# Reading a minibinder interface on an ESX-1 secretion-associated protein

The surface covered by the binder was a broad, largely hydrophobic face of the ESX-1 secretion-associated protein from Mycobacteroides, formed by helices, a short stretch of strand and the loops between them. The binder was an 87-residue miniprotein with a series of strands followed by a long helix.

Target sequence, possibly one domain of the protein: MRRVDNQGGEAEDQGGYVKVVVDNCGRVQSIWLDPRLSATDPSKLGPHVAAVCAQAFNQRVEQIGKIVAANADLLDQSTVDVVEAIAQRFKQ

Starting binder: SIYKKGKNLGDDTYSYIDDNVAVIYDKKENKVEIEIDGIKEIFYDFKVDSSLIEYYEEKQKEKAKDFEILNKILKKIEKKFGKEALQ

Here is the predicted structure of the unmutated complex.
């Protein structure tokens, strides 16, 4: 059985040239780069990849935010507030 | 810093190995793959901006703390409401 909590988050850029998977521990798990990026200035690739990594983390945090919101009536308000505060940090 | 361990493997193939991360770019086969075995950090090709590295490392520490909190909350939800609540 595939567990949703075994996969953190994922993202890709608009063109599908960069794909990132992150784990549930705040670490980047894998990065895939399309060979068409060969014409890209190497010094600009890093910031772009970092931006897609940030999107991957945000995707997982948004998913957790939805889980918490779906259970909000059963949770302390302080718990809901902490999750929202964390979600705001990952939005940049 | 991390790009000081990068090397050119010939035939337009490049790789970096620093603290458990390898980035492989193979222009000859028109293919770029990154596989990270157990370590998930961002490394830039060849010309790493040191200020960006420090920023990323600081953000990684914050992410780890935030995910620890979120995972504890998810475990509480799972315990009270079952794994279906984590979908």
């Amino acid at each position: 059985m595939r567990r949703v909590d075994n996969q953190g988050g994922e993202a890709e850029d608009q063109g599908g040239y960069v794909k990132v998977v992150v784990d549930n521990c705040g670490r980047v798990q894998s990065i895939w780069l399309d060979p068409r990026l060969s014409a890209t200035d190497p010094s600009k690739l890093g910031p772009h990849v970092a931006a897609v990594c940030a999107q991957a983390f945000n995707q997982r945090v948004e998913q957790i935010g939805k889980i918490v919101a779906a259970n909000a009536d059963l949770l302390d308000q302080s718990t809901v507030d902490v999750v929202e505060a964390i979600a705001q940090r990952f939005k940049q | 810093s991390i790009y000081k361990k990068g090397k050119n493997l010939g035939d337009d193939t490049y790789s970096y190995i620093d603290d458990n991360v390898a980035v492989i770019y193979d222009k000859k086969e028109n293919k770029v793959e990154i596989e990270i075995d157990g370590i998930k950090e961002i490394f830039y090709d060849f010309k790493v901006d040191s200020s960006l590295i420090e920023y990323y490392e600081e953000k990684q520490k914050e992410k780890a703390k935030d995910f620890e909190i979120l995972n504890k909350i998810l475990k509480k939800i799972e315990k009270k409401f079952g794994k279906e609540a984590l979908q």

All structures and binding outcomes here were computed, not measured.

At the start, the binder's helix made most of the contacts. Its Phe67 lay against target residues including Phe57, Val61 and Phe90, its Leu70 and Leu74 met aliphatic side chains, and its Asp66 formed a salt bridge with target Arg89. A script chose the substitutions, and each variant was built on and compared with the current lead, the best design up to that point.

## Variant 1: Leu52→Phe and Gln60→Asn

Binder Leu52, on the sixth strand, had no steady contact, while Gln60, on the helix, grazed target Gly26, Arg27, Val28 and Phe57. The pair was computed to be favorable and became the current lead.

Phe52 packed on target Val28 and Ile31, and Asn60 made no lasting contact. The binder shifted, bringing its Tyr14 onto target Pro42 and Ser43 and its Tyr16 onto target Gly46. The added packing probably helped, though neither substitution was tested alone.

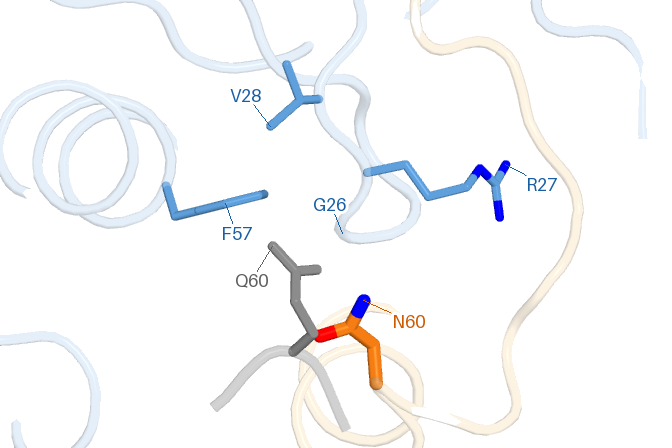
Gln60→Asn beside target Gly26, Arg27, Val28 and Phe57, with the old side chain gray, the new one orange and target residues blue. Dashes in these pictures mark polar contacts in a single prediction; the discussion ignores those that don't recur across predictions.

## Variant 2: Phe43→His and Asp66→Asn

Phe43, on the binder's fifth strand, packed on target Ile31 and Leu33. Binder Asp66 lay against target Ile86 and Phe90 and paired with Arg89. By the model, this variant was less likely to bind.

His43 kept only target Leu33, and neutral Asn66 kept its packing but lost the salt bridge. Either reduced hydrophobic cover or the missing charge pair could explain the decline.

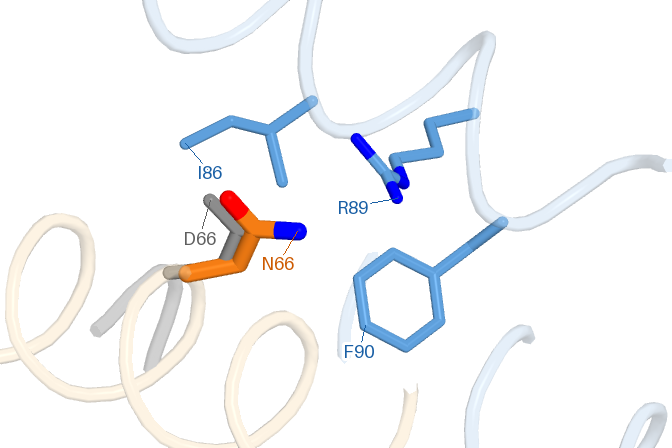
Asp66→Asn with target Ile86, Arg89 and Phe90.

## Variant 3: Tyr25→Ile and Glu62→Tyr

Binder Tyr25, on the third strand, rested on target Pro42 and Leu45; Glu62, on the helix, had no steady partner. These substitutions were computed to be unfavorable.

Tyr62 reached target Arg89, but Ile25 lost touch with the target, and the binder moved, giving up the contacts of its Tyr14 and Tyr16. Isoleucine may have been too short to replace the ring.

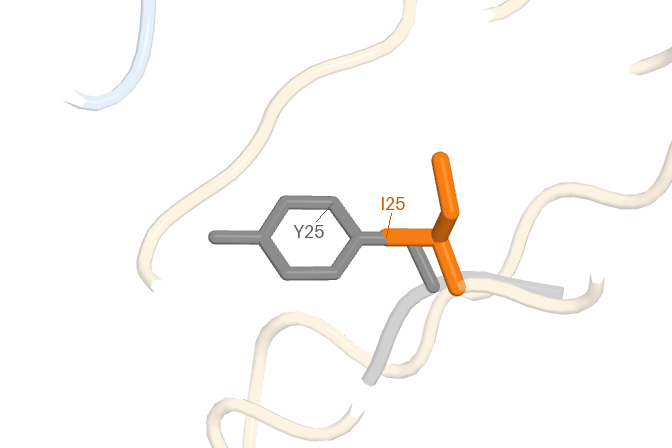
Tyr25→Ile, with the old binder laid onto the new pose and no target residue close enough to draw.

## Variant 4: Lys63→Ile

On the binder's helix, Lys63 packed on target Gly26, Phe57 and Phe90 and hydrogen-bonded to the Gly26 backbone. With isoleucine there, the design was less likely to bind, by the model.

Ile63 retained the packing but could not make the hydrogen bond. The pose shifted, strand contacts with target Leu45, Val49 and Ala50 disappeared, and binder Lys83 came near the like-charged target Arg3. Lysine's long, flexible chain may have fitted this spot better than a stiffer hydrophobic group.

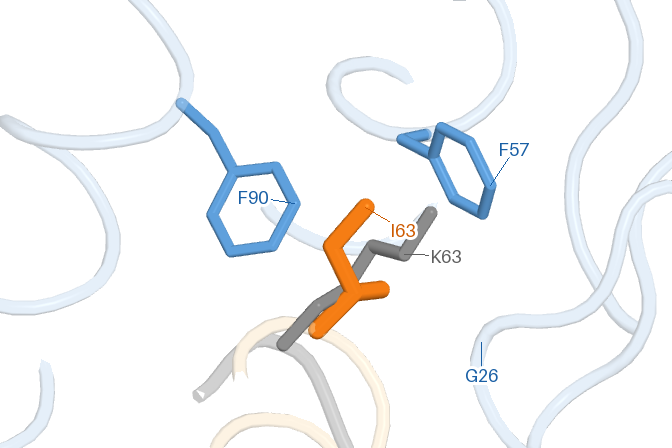
Lys63→Ile with target Gly26, Phe57 and Phe90.

## Variant 5: Phe46→Ala and Gln87→Ile

From a binder loop, Phe46 reached target Leu33, Pro35, Leu37, Ser38 and Leu45. The binder's terminal Gln87 only brushed target Ile67. The result was computed to be unfavorable.

Ala46 held none of the ring's contacts, Ile87 stayed peripheral, and the binder settled differently. Uncovering a mostly hydrophobic patch was the likelier cause.

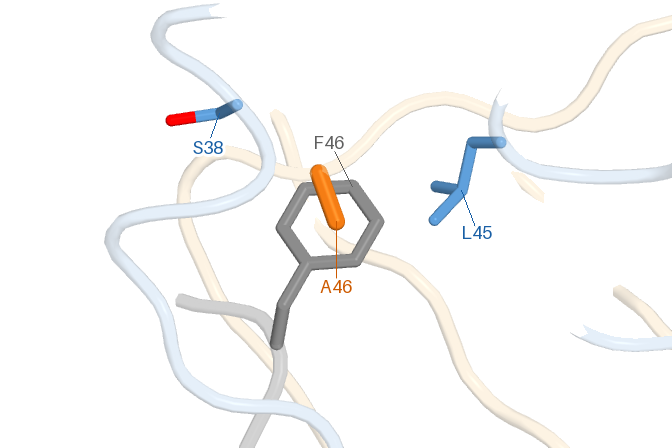
Phe46→Ala near target Ser38 and Leu45, with the old binder laid onto the new pose.

## Variant 6: Ile36→Lys

Ile36, on the binder's fourth strand, packed on target Val28. By the model, lysine left the design less likely to bind.

Lys36 found no steady partner, and binder Tyr14 and Tyr16 lost their contacts as the pose moved. Burying a charge against valine is costly, which may explain the rearrangement.

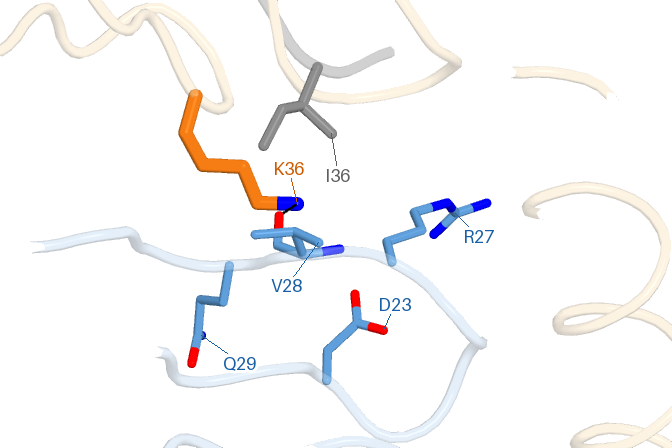
Ile36→Lys near target Asp23, Arg27, Val28 and Gln29, with the old binder laid onto the new pose.

## Variant 7: Tyr14→Trp and Phe46→Leu

Binder Tyr14, on the second strand, lay on target Pro42 and Ser43, and Phe46 covered the patch around target Leu33 and Leu37. This combination was computed to be unfavorable.

Neither new side chain kept a steady contact, and in the shifted pose binder Tyr25 also left target Pro42 and Leu45. Hydrophobicity alone seemed insufficient here, although the two effects could not be separated.

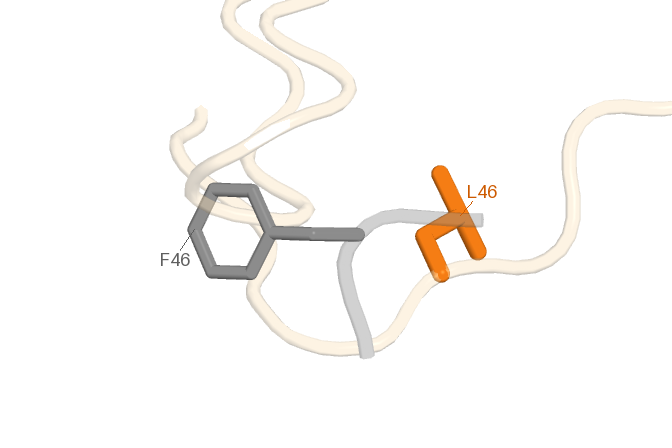
Phe46→Leu, with the old binder laid onto the new pose and no target residue within drawing range.

## Variant 8: Glu62→Ala and Phe67→Glu

Binder Glu62 had no steady contact, whereas Phe67 nestled among target Asn24, Cys25, Gly26, Phe57, Arg60, Val61 and Phe90. The variant was far less likely to bind, by the model.

The complex could not be placed reliably, so no new contacts could be read. Putting a carboxylate into a largely hydrophobic pocket was the more plausible cause.

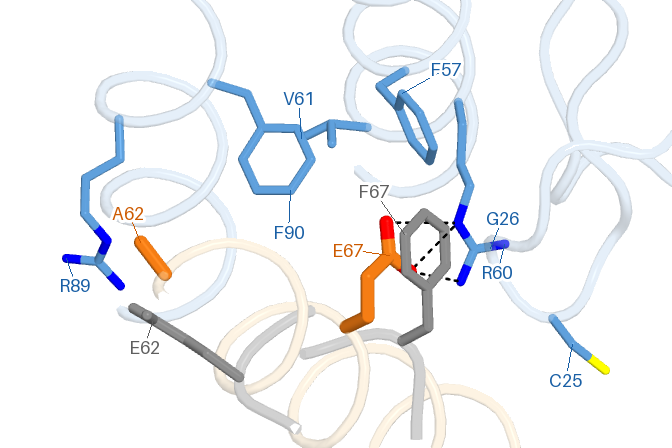
Phe67→Glu and Glu62→Ala with target Cys25, Gly26, Phe57, Arg60, Val61, Arg89 and Phe90.

## Variant 9: Val48→Thr and Asn60→Tyr

Neither Val48, in a binder loop, nor Asn60, on its helix, touched the target steadily. Together the substitutions were computed to be favorable, and both passed into the current lead.

Thr48 remained out of contact. Tyr60 packed on target Arg27 and hydrogen-bonded to it and to the target Cys25 backbone. Elsewhere, binder Lys4 met target Pro47, binder Gly6 made a backbone hydrogen bond with target Ser43, and binder Ile36 reached target Cys53. Tyrosine's reach and hydroxyl plausibly suited this loop better than asparagine, though Thr48 may have contributed.

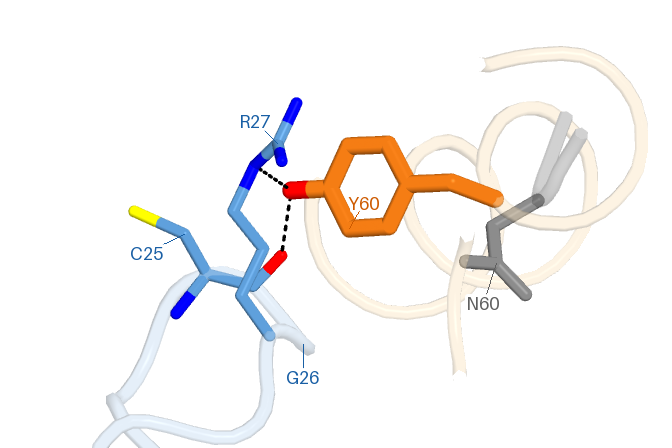
Asn60→Tyr with target Cys25, Gly26 and Arg27.

## Variant 10: Tyr14→Glu and Ala85→Ile

Binder Tyr14 sat on target Pro42 and Ser43, and Ala85, in the binder's tail, skimmed target Ile67 and Asn71. The model found this variant much less likely to bind.

Glu14 touched the same residues and Ile85 packed on target Asn71, but binder Lys4 and Gly6 lost their contacts, and binder Lys27 lost a hydrogen bond to target Ser38. A carboxylate may cover proline poorly, but the contacts did not fully explain so large a decline.

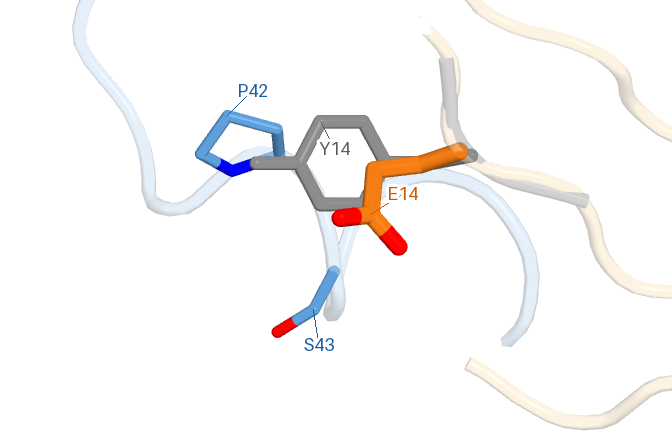
Tyr14→Glu with target Pro42 and Ser43.

## Variant 11: Phe43→Ser and Gln87→Met

Binder Phe43 packed on target Ile31 and Leu33, while Gln87 grazed target Met1 and Ile67. The pair was computed to be strongly unfavorable.

Ser43 lost contact, Met87 stayed marginal, and the binder shifted, trading contacts around target Pro42 for others. As with histidine earlier, a more polar residue probably covered the target's hydrophobic strand poorly.

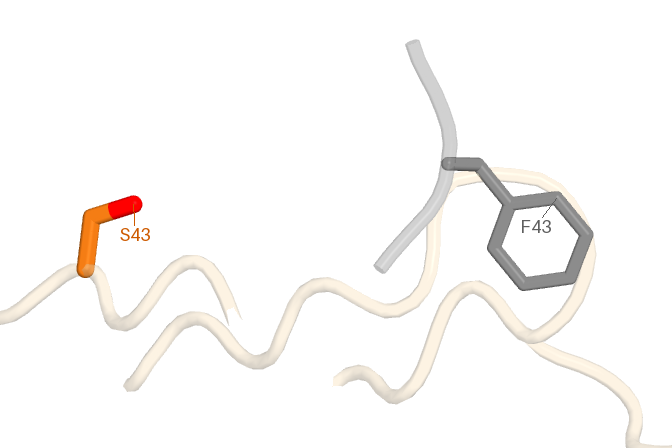
Phe43→Ser, with the old binder laid onto the new pose and no target residue near enough to show.

## Variant 12: Tyr14→Trp and Phe81→Ala

Binder Tyr14 touched target Pro42 and Ser43, and Phe81, near the end of the helix, rested on target Leu74. By the model, binding became less likely.

This time Trp14 kept the contacts, although those of binder Lys4, Gly6 and Lys27 were lost. Ala81 only brushed target Asn71 and Leu74, while binder Lys80 gained packing and a hydrogen bond to the Leu74 backbone. That may not have repaid the missing ring, but the tryptophan could also have been responsible.

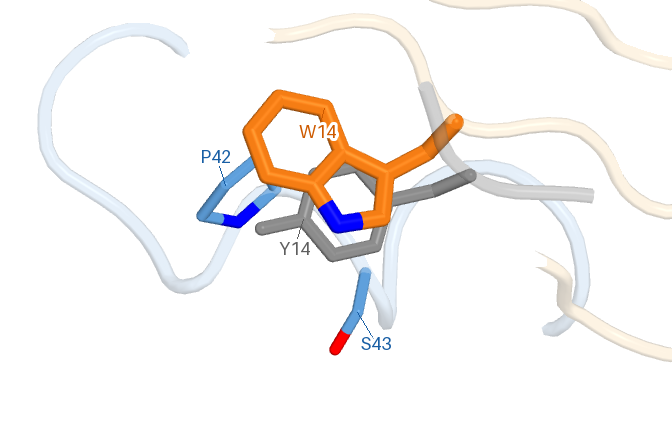
Tyr14→Trp with target Pro42 and Ser43.

## Variant 13: Ile34→Glu and Lys63→Tyr

Ile34, on the binder's fourth strand, packed on target Ile31 and Val49; binder Lys63 now lay against target Phe57 and Phe90. The substitutions were computed to be unfavorable.

Tyr63 kept those contacts, but Glu34 had no steady partner and the pose moved. A charge facing aliphatic residues was a likely liability, though tyrosine, like isoleucine before it, may have fitted position 63 less well than lysine.

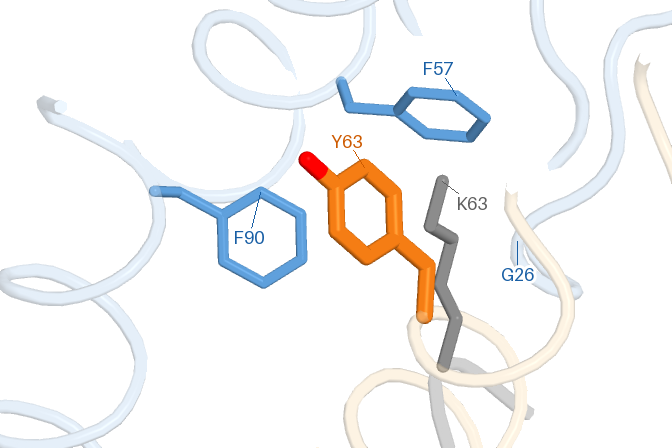
Lys63→Tyr with target Gly26, Phe57 and Phe90.

## Variant 14: Lys40→Phe

Lys40, on the binder's fifth strand, had no steady contact. Phenylalanine made the design more likely to bind, by the model, and was carried into the current lead.

Phe40 packed on target Val28 and Cys53. Binder Tyr16 gained target Pro42 and Ser43 and binder Val21 gained target Gly46, while the contacts of binder Lys4 and Gly6 lapsed. This lone substitution earned the credit, probably by covering hydrophobic surface that lysine had left unused.

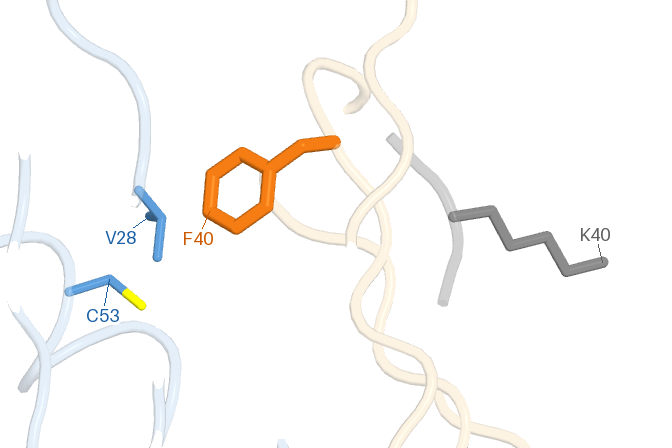
Lys40→Phe with target Val28 and Cys53, the old binder laid onto the new pose.

## Variant 15: Phe40→Met and Phe46→Val

Binder Phe40 covered target Val28 and Cys53, and Phe46 spanned target Leu33, Asp34, Pro35, Leu37 and Ser38. Replacing both was computed to be highly unfavorable.

Met40 kept target Val28 but exchanged Cys53 for Phe57. Val46 reached only target Leu33 and Pro35. Alongside the alanine and leucine variants, this suggested that position 46 needed a broad ring, though it was never changed alone.

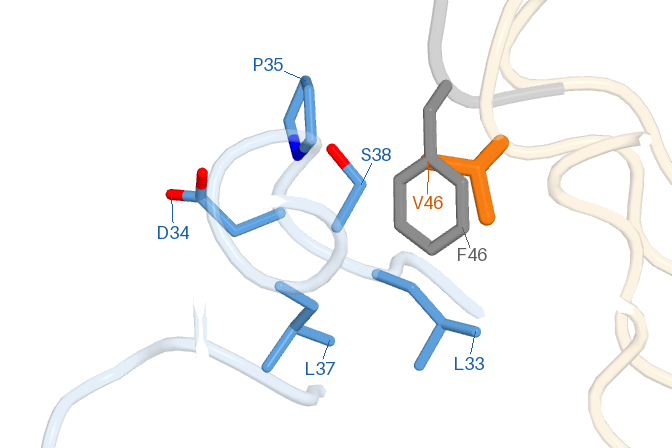
Phe46→Val with target Leu33, Asp34, Pro35, Leu37 and Ser38.

## Variant 16: Ser51→Thr

Ser51, on the binder's sixth strand, lightly touched target Ile31. Threonine was computed to be roughly neutral, and the current lead kept serine.

Thr51 packed on target Ile31 and hydrogen-bonded to its backbone. Such a bond may merely replace one to water, so an added contact need not improve a prediction.

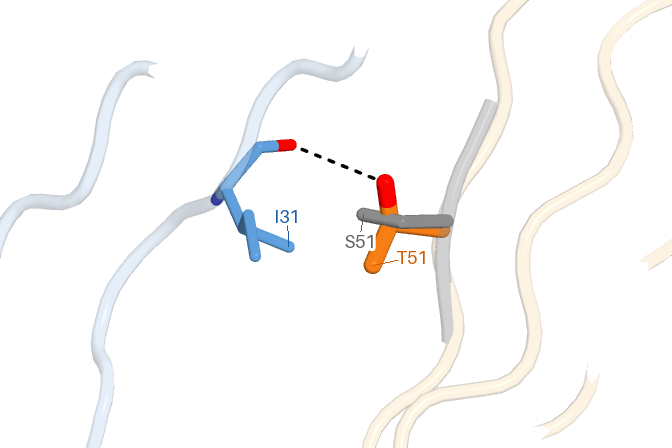
Ser51→Thr with target Ile31.

## Variant 17: Tyr25→Trp and Tyr55→Ser

Binder Tyr25 now packed on target Ser38 and hydrogen-bonded to its backbone. Tyr55, on the sixth strand, lay on target Arg27 and bonded to the target Val28 backbone. This variant was less likely to bind, by the model.

Trp25 spread over target Ser38, Pro42 and Leu45, while Ser55 only grazed target Arg27. Both hydrogen bonds were gone, and the wider packing apparently did not compensate.

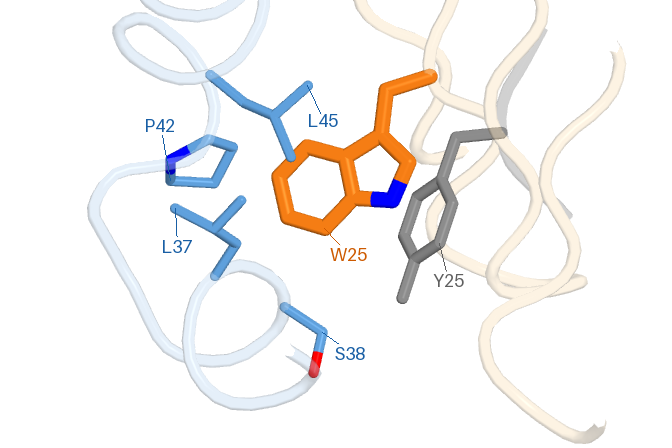
Tyr25→Trp with target Leu37, Ser38, Pro42 and Leu45.

## Variant 18: Tyr44→Phe and Phe67→Leu

Tyr44, on the binder's fifth strand, packed on target Ile31, Trp32 and Leu33 and hydrogen-bonded to the Leu33 backbone. Binder Phe67 touched target Cys25, Gly26, Phe57, Val61 and Phe90. The changes were computed to be very unfavorable.

Phe44 lost the hydrogen bond and target Trp32. Leu67 touched target Cys25, Phe57 and Arg60 but no longer Gly26, Val61 or Phe90. Although both substitutions were conservative, the missing hydroxyl, the underfilled pocket or both probably outweighed new hydrogen bonds elsewhere.

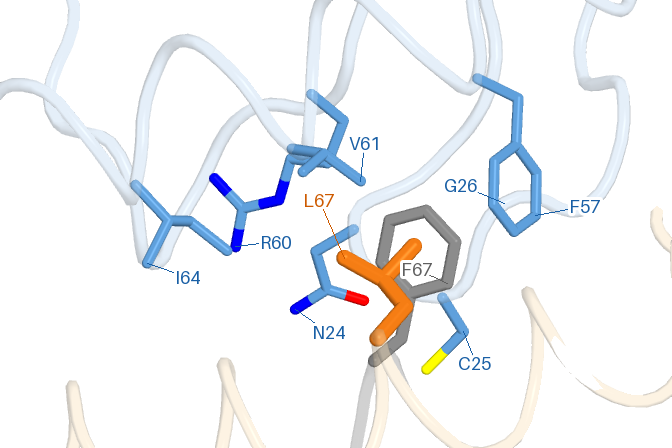
Phe67→Leu with target Asn24, Cys25, Gly26, Phe57, Arg60, Val61 and Ile64.

## Variant 19: Thr13→Val

Thr13, on the binder's second strand, had no steady contact. By the model, the valine variant was about as likely to bind, and it was not retained.

Val13 also stayed clear of the target, which probably explained the indifference. Binder Leu86 gained a contact with target Asp5 without evident benefit.

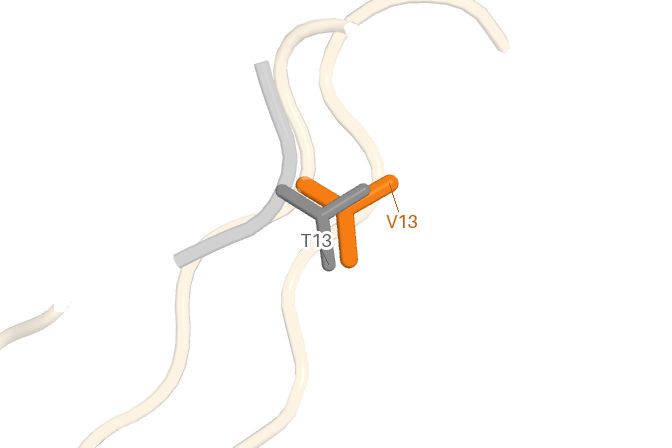
Thr13→Val, with no target residue close enough to draw.

## What the target asked of a binder

The best design was variant 14, carrying Lys40→Phe, Val48→Thr, Leu52→Phe and Gln60→Tyr (by way of asparagine). It was far more likely to bind than the start, by the model, and its interface was predicted with confidence.

Final binder: SIYKKGKNLGDDTYSYIDDNVAVIYDKKENKVEIEIDGIFEIFYDFKTDSSFIEYYEEKYKEKAKDFEILNKILKKIEKKFGKEALQ

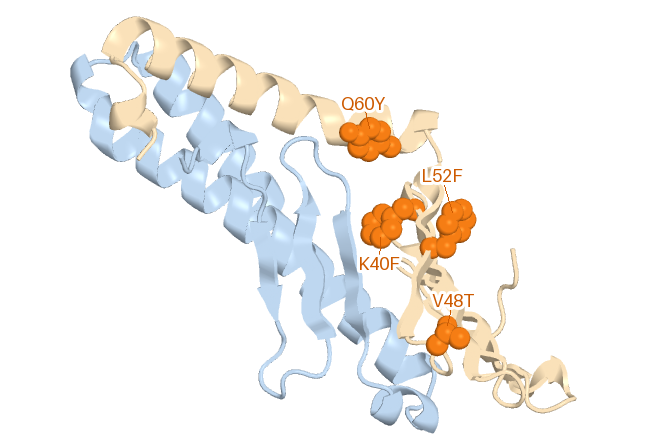
The whole final complex, with the target pale blue, the binder pale orange and side chains that differ from the start as orange spheres.

Along the binder's helix, the predictions favored Phe67 in the pocket lined by target Phe57, Val61 and Phe90, flexible lysine at position 63, and an acid at position 66 facing target Arg89. Tyr60 supplied packing and a hydrogen bond at the target loop from Cys25 to Arg27. Binder Ile69, Leu70, Ile73, Leu74 and Ile77 extended the hydrophobic contact, but were never varied.

On the binder's strands and loops, the predictions favored Phe40 over target Val28 and Cys53, Phe46 on the patch around target Leu33 and Leu37, and aliphatic residues at positions 34 and 36. Binder Tyr25, Tyr44 and Tyr55 combined packing with hydrogen bonds to the target backbone. Binder Tyr14, Phe43 and Phe52 had no steady contact in the final model, so their roles were less certain.

The predictions argued against placing charges on hydrophobic surface, shrinking well-seated aromatic rings and removing hydrogen-bonding tyrosines. Because most substitutions came in pairs, the firmest single-position evidence was for phenylalanine over lysine at 40, isoleucine over lysine at 36, and lysine over isoleucine at 63.